# A nanobody against a Turicibacter helicase inhibitor domain

The target is the replicative helicase inhibitor G39P N-terminal domain-containing protein from Turicibacter, possibly just one domain of it: MTQLEFTKGMTILSVTYPKFEVDQTTMEVWYSFFEDIRADVFIAAVKSYVRNSKFAPTVNELLSHCEESKVIILNDTLKLMYQQGYFHQGVDDNQAHRNYEKANQWIQYGTEPDWLKDDMRSYRRAQLNQQGQLKLT

The starting binder is a 119-residue nanobody: EVQLQESGGGLVQAGGSLRLSCAASGRGFVLYTMGWFRQAPGKEREFVAEINHFGTSTYYADSVKGRFTISRDNAKNTVYLQMNSLKPEDTAVYYCAALDLLRDDYVYWGQGTQVTVSS

Structure prediction before any mutation:
Amino acid sequence: MTQLEFTKGMTILSVTYPKFEVDQTTMEVWYSFFEDIRADVFIAAVKSYVRNSKFAPTVNELLSHCEESKVIILNDTLKLMYQQGYFHQGVDDNQAHRNYEKANQWIQYGTEPDWLKDDMRSYRRAQLNQQGQLKLT
Amino acid sequence: EVQLQESGGGLVQAGGSLRLSCAASGRGFVLYTMGWFRQAPGKEREFVAEINHFGTSTYYADSVKGRFTISRDNAKNTVYLQMNSLKPEDTAVYYCAALDLLRDDYVYWGQGTQVTVSS
């Protein structure tokens, strides 16, 4: 993730925990531990930590939440792919396995294929519209 | 929350230079993207310059590129605008502002400092 995306997560922590103070050194050192993590994984981990903990995180605690968030996001992505038919009729067992590997690679390493990215974006937008959370024209 | 105070404005001849300062107080200065805006009499407030939280990326309005330089000192909680080759068109009240990354908008504003460039 970029430094800007990382800073958004650190801002959530600073707003949520009054004693969580950051300076430039803290930002630089912490970023060195998180820079290879995807932004959506990191933000999900920050939000999950805040929901479950009274005190500001250590680096280790937040890294552990990043690993948990990767698992949750993977399971959520696979559920959406299942609902879109990536594992059903017209997709043989070899293609289903390849689709799972691509989803896992996307979540772990950020190497998403364009077809998966576009399909998942369209699916998530449709779900939000059904829930009335997205303002449409 | 952050409070901002500009200084260094004044009267200067065309072709001259000024350096504006913006002192920030409150917590978490390093978490803010900082910007300079200006408002000339009878005009809308316009963007001048922006600097990211570490000072590693800057962005300028086309009207000031090559003449103005934004910088920051995170140890002093201060943002600067170095204004060179000033023109009468640069006459305005200059505002320091801080971007709230969660709202994706400039939310915190200084009182402004007057810059007047005479021909």

Numbering runs sequentially along each chain, without an antibody scheme. All structures and binding outcomes here are computed, and none is measured.

The site comprises two helical stretches of the target, Q3 to S14 and Q24 to Y31, and the loop between them. In CDR1, the binder's R27 hydrogen-bonds to that loop, while V30 and L31 lie against target V22 and M27. CDR2 brings H53 to target Q3 and T7, and F54 to target Q3, Q24, M27 and E28. In CDR3, L101 and L102 follow the first helix from L4 to I12.

## The helical face under the three CDRs

The binder with F54L and T56G, both in CDR2, is predicted to underperform the starting design. No reliable pose emerges. Leucine gives up the ring that covered target M27 and its neighbours, and glycine may loosen the loop where threonine grazed target Q3, but their effects cannot be separated.

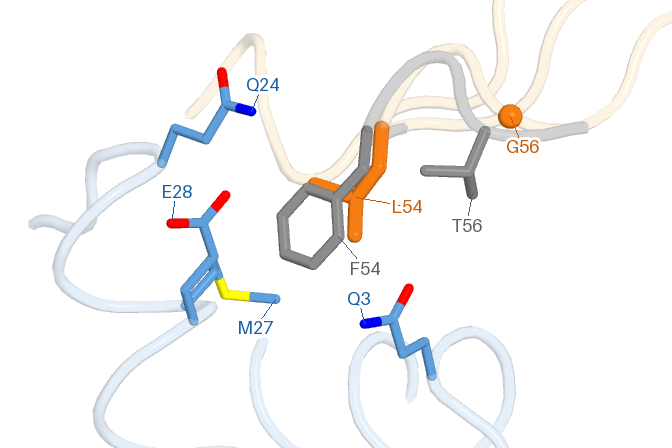
F54L and T56G near target Q3, Q24, M27 and E28, with old side chains gray, new ones orange and target residues blue. Each close-up shows one of several predicted models, with close polar atoms joined by dashes; only those that persist from model to model count as bonds in the text.

Introducing L31H sharply decreases predicted affinity and leaves the pose uncertain. Leucine sits against target M10, V22 and M27, a greasy patch that probably offers little to a polar imidazole.

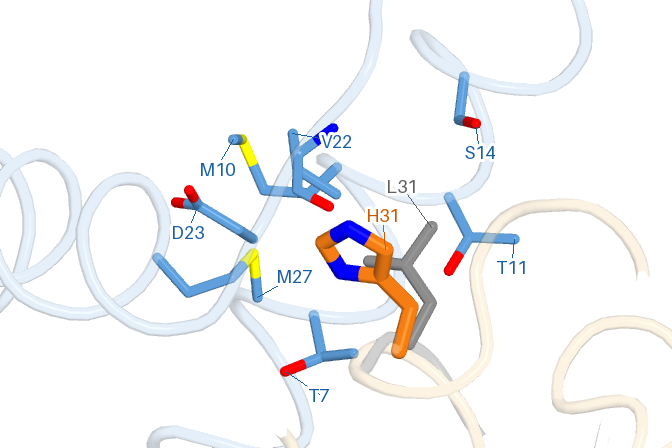
L31H laid onto the earlier pose, near target M10, V22 and M27.

With V30A and F54R, the modelled binding is far looser, and the binder finds no dependable placement. Alanine shortens the side chain spanning target V22, D23, Q24 and M27, while arginine puts a charge beside M27. Either could be responsible, and target E28 nearby apparently offers no rescue.

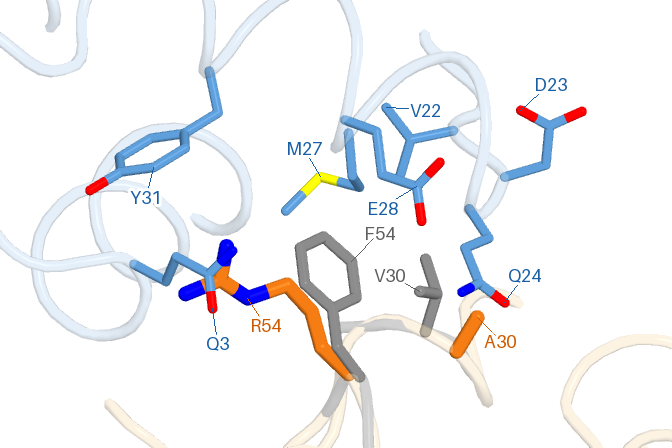
V30A and F54R laid onto the earlier pose, near target V22, Q24, M27 and E28.

Applied to the starting design, L102Y strongly disfavors predicted binding. Leucine rests on target T11 and I12, and the longer, rigid tyrosine may fit that helix surface poorly, although the pose is too uncertain to tell.

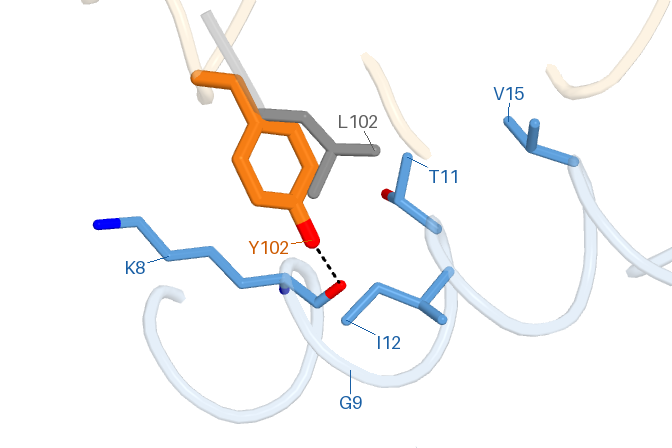
L102Y beside target K8, T11, I12 and V15.

The binder with T33I and F54W is predicted to outbind the starting design, and becomes the working design. Position 33 in CDR1, previously without steady contact, now brushes target L4. Tryptophan keeps target Q3 and M27 and trades Q24 and E28 for Y31, while binder H53 shifts from target Q3 to L4. Added hydrophobic contact could explain the gain, but neither substitution can claim it alone.

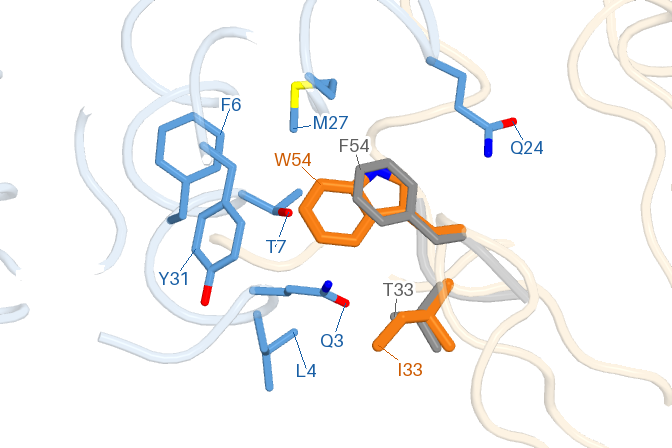
T33I and F54W among target Q3, L4, M27 and Y31.

## The methionine patch and the first helix

Introducing V30I leaves predicted affinity essentially unchanged, so valine stays. Isoleucine meets the same target residues, V22, D23, Q24 and M27, suggesting that the extra carbon is tolerated but adds little.

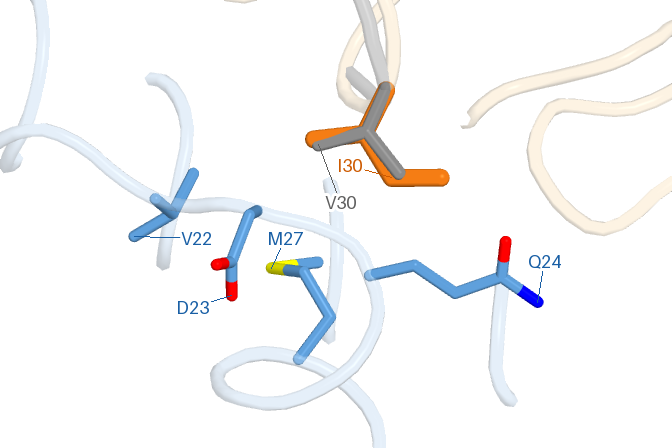
V30I against target V22, D23, Q24 and M27.

With L31Y, the binder is expected to hold the target more loosely. Tyrosine keeps target M10 and M27 but exchanges T7 and V22 for T11 and S14. Binder V30 also loses target V22, and H53 loses target L4, although W54 gains contact and a backbone hydrogen bond with target Q24. The ring seems to unsettle the surrounding fit.

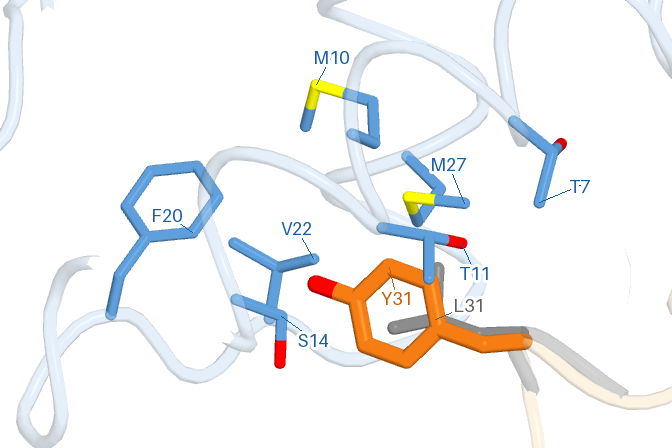
L31Y among target T7, M10, T11, S14, V22 and M27.

Applied to the working design, L101K heavily disfavors computed binding, with no trustworthy pose. Leucine covers target L4 and T7. Lysine brings a charge to that patch, close to the target's own K8, so repulsion and poorer hydrophobic contact are both plausible.

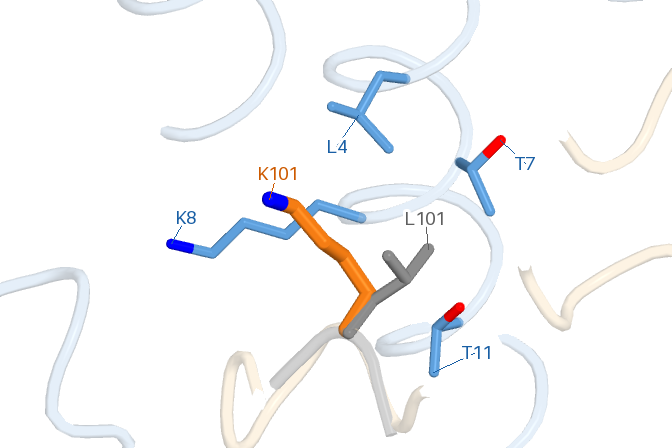
L101K near target L4, T7, K8 and T11.

The binder with V30W and L31M is predicted to fall far short of the working design, and its position is unresolved. Both original residues meet target V22 and M27. A bulky indole may crowd that shared surface, and flexible methionine may fill it less well than leucine.

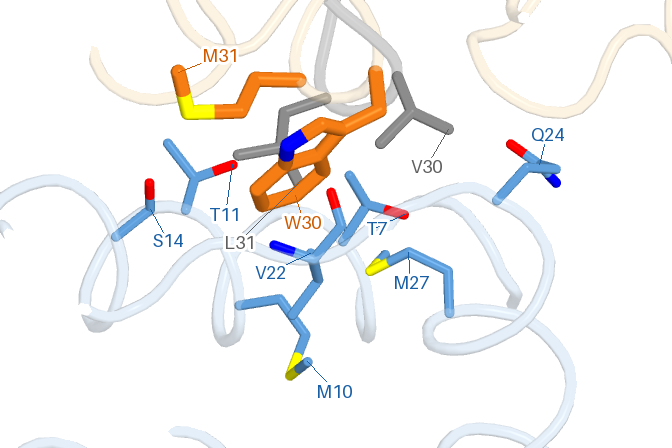
V30W and L31M near target M10, V22, Q24 and M27.

Introducing V30P and L31I greatly decreases predicted affinity, again without a settled pose. Proline constrains the CDR1 backbone, and isoleucine moves a branch closer to it. Either might disturb the fit against target V22 and M27.

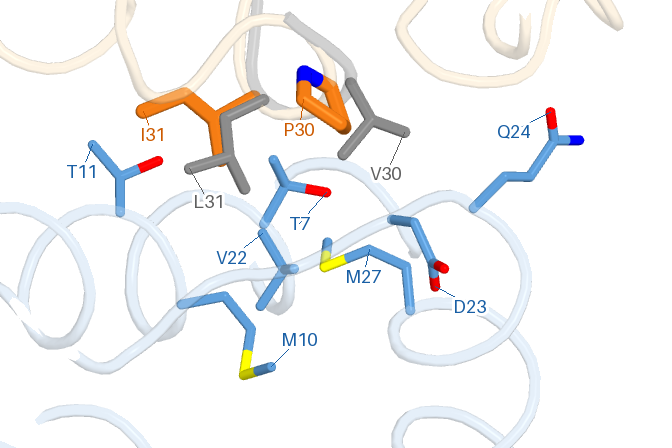
V30P and L31I laid onto the earlier pose, near target M10, V22, D23 and M27.

## Around target T7 and along its helix

With H53N, the modelled binding is far tighter, and this variant becomes the working design. Asparagine gives up histidine's contact with target L4 but still touches and hydrogen-bonds to T7. Binder W54 gains its own hydrogen bond to T7, and framework N74 settles against target Q24. The smaller polar side chain probably lets CDR2 seat better.

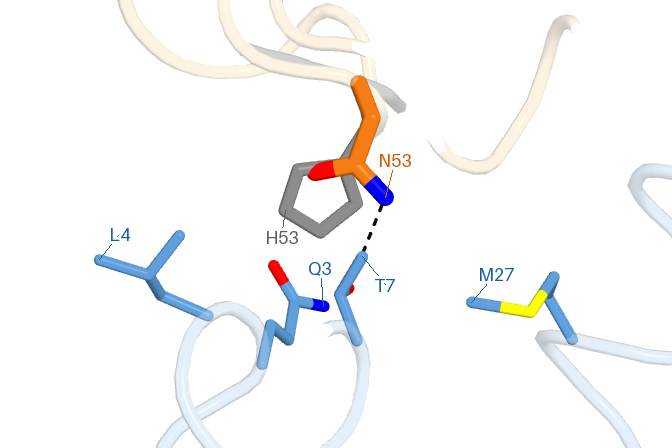
H53N beside target Q3, L4, T7 and M27.

Applied to the working design, T56I with L102F strongly disfavors predicted binding. Isoleucine only grazes target Q3, as threonine did, and phenylalanine keeps target T11 and I12 while adding K8. These contacts do not explain the loss. Together with L102Y, the result casts suspicion on rings at 102, though T56I may contribute.

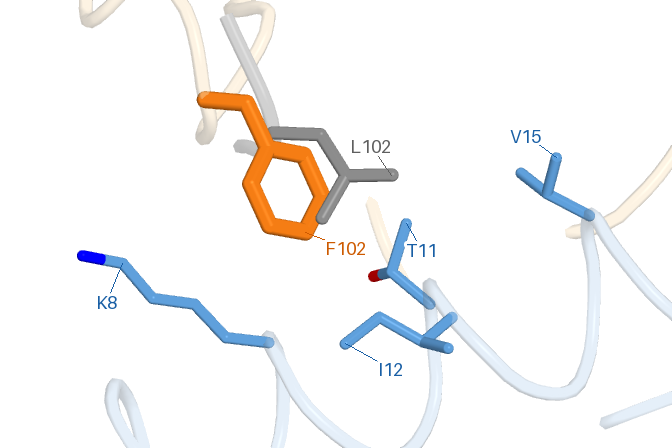
L102F against target K8, T11, I12 and V15.

The binder with L31I alone is predicted to underperform the working design by a wide margin. Isoleucine loses target M10, V22 and M27 and touches T11 instead. Since the two side chains are isomers, shape appears to matter more than hydrophobicity alone. This substitution could also account for much of the earlier loss alongside V30P.

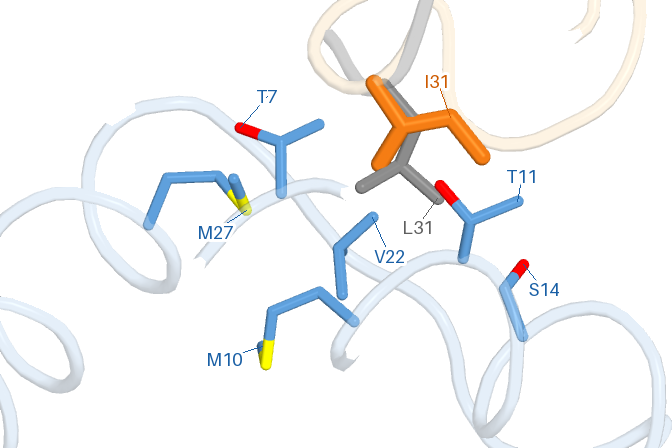
L31I among target M10, T11, V22 and M27.

Introducing W54F and L101V increases predicted affinity, and both are carried forward. Phenylalanine loses the hydrogen bond to target T7 but keeps the contacts tryptophan had by now made with Q3, F6, M27, E28 and Y31. Valine retains target L4, T7 and K8 and adds T11, while binder N52 and T56 gain hydrogen bonds to target Q3. Smaller side chains may allow a closer approach, but the credit cannot be divided.

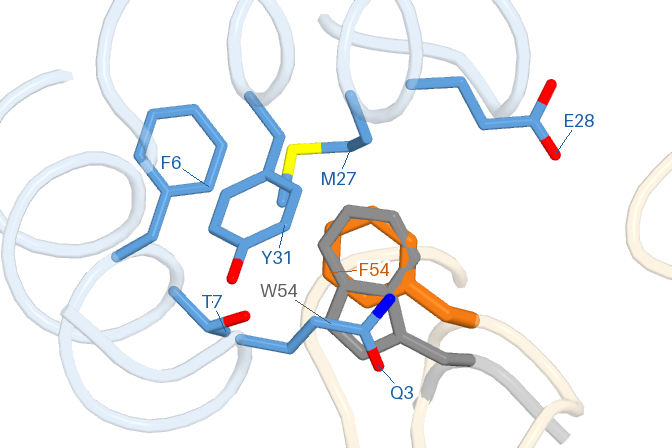
W54F among target Q3, F6, T7, M27, E28 and Y31.

With L102I, the binder is expected to hold the target about as tightly as before, so leucine stays. Isoleucine keeps target K8 and T11 and loses I12. Branching appears to matter less here than at binder position 31.

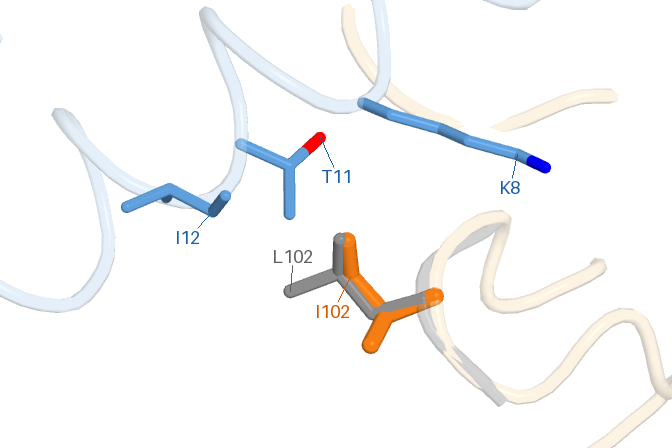
L102I beside target K8, T11 and I12.

## CDR1 and the loop between the helices

Applied to the working design, R27L with L31I severely disfavors predicted binding, leaving no credible pose. Arginine hydrogen-bonds to the backbone of target S14, Y17, P18 and F20, which a leucine side chain cannot do. However, L31I is already very costly alone, so the price of losing arginine is unknown.

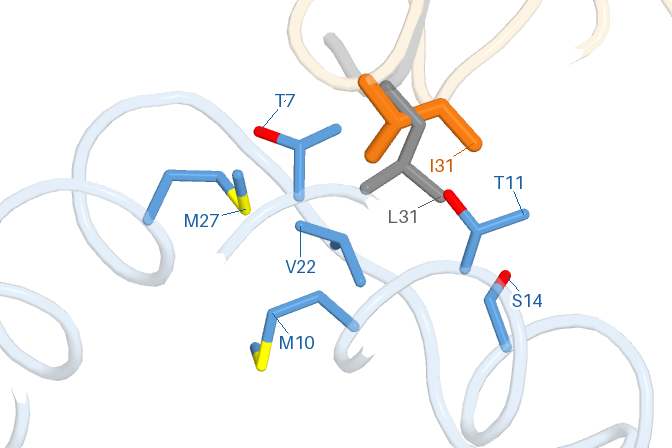
L31I near target M10, T11, V22 and M27.

The binder with R27K and L31V is predicted to underperform the working design. Lysine keeps the backbone hydrogen bonds to target S14, Y17 and P18, but loses those to F20 and the S14 side chain, along with the packing against P18. Valine reaches target M27 but no longer M10 or V22. Both thin the interface, and either could explain the decline.

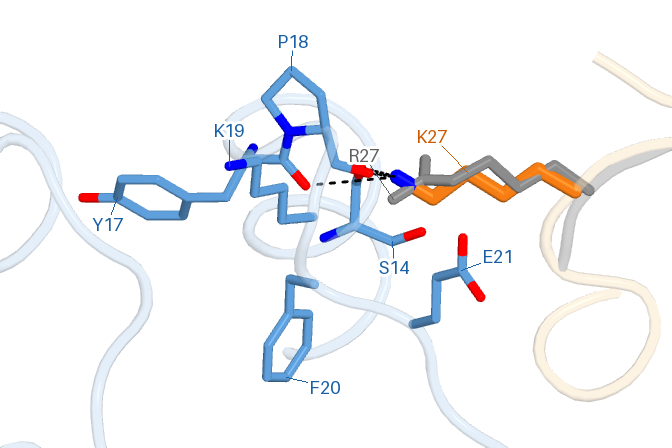
R27K beside target S14, Y17, P18 and F20.

## What this target wants

The best design overall carries T33I, H53N and L101V, with position 54 back at phenylalanine: EVQLQESGGGLVQAGGSLRLSCAASGRGFVLYIMGWFRQAPGKEREFVAEINNFGTSTYYADSVKGRFTISRDNAKNTVYLQMNSLKPEDTAVYYCAALDVLRDDYVYWGQGTQVTVSS

It is predicted to bind far better than the starting nanobody, with a confidently modelled interface.

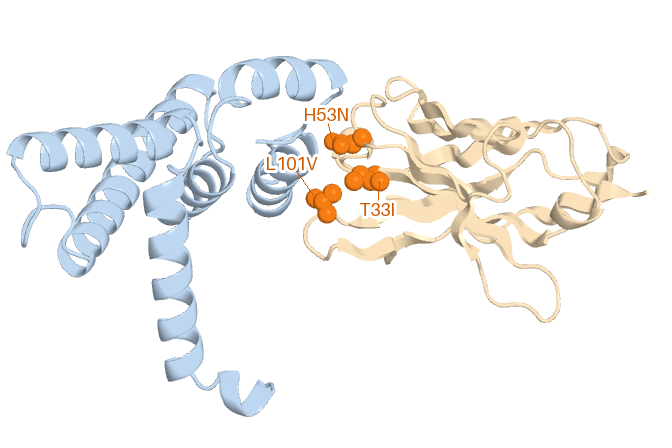
The whole final complex, with the target pale blue, the binder pale orange and side chains that differ from the start as orange spheres.

In CDR1, the predictions favor leucine at 31, fitted against target M10, V22 and M27, and valine or isoleucine beside it at 30. Arginine at 27 offers a hydrogen-bond network to the target's loop backbone, although it is never varied alone.

In CDR2, they favor asparagine at 53 against target T7, the clearest gain from a single substitution, and phenylalanine or tryptophan at 54 over target M27 and Y31. Binder N52 and T56 supply polar partners for target Q3. In CDR3, they favor compact aliphatic side chains along the first helix: valine or leucine at 101, and leucine or isoleucine at 102.

On these predictions, the things to avoid are lysine at 101, aromatic rings at 102 and, above all, replacing L31, since every variant that does so fares worse.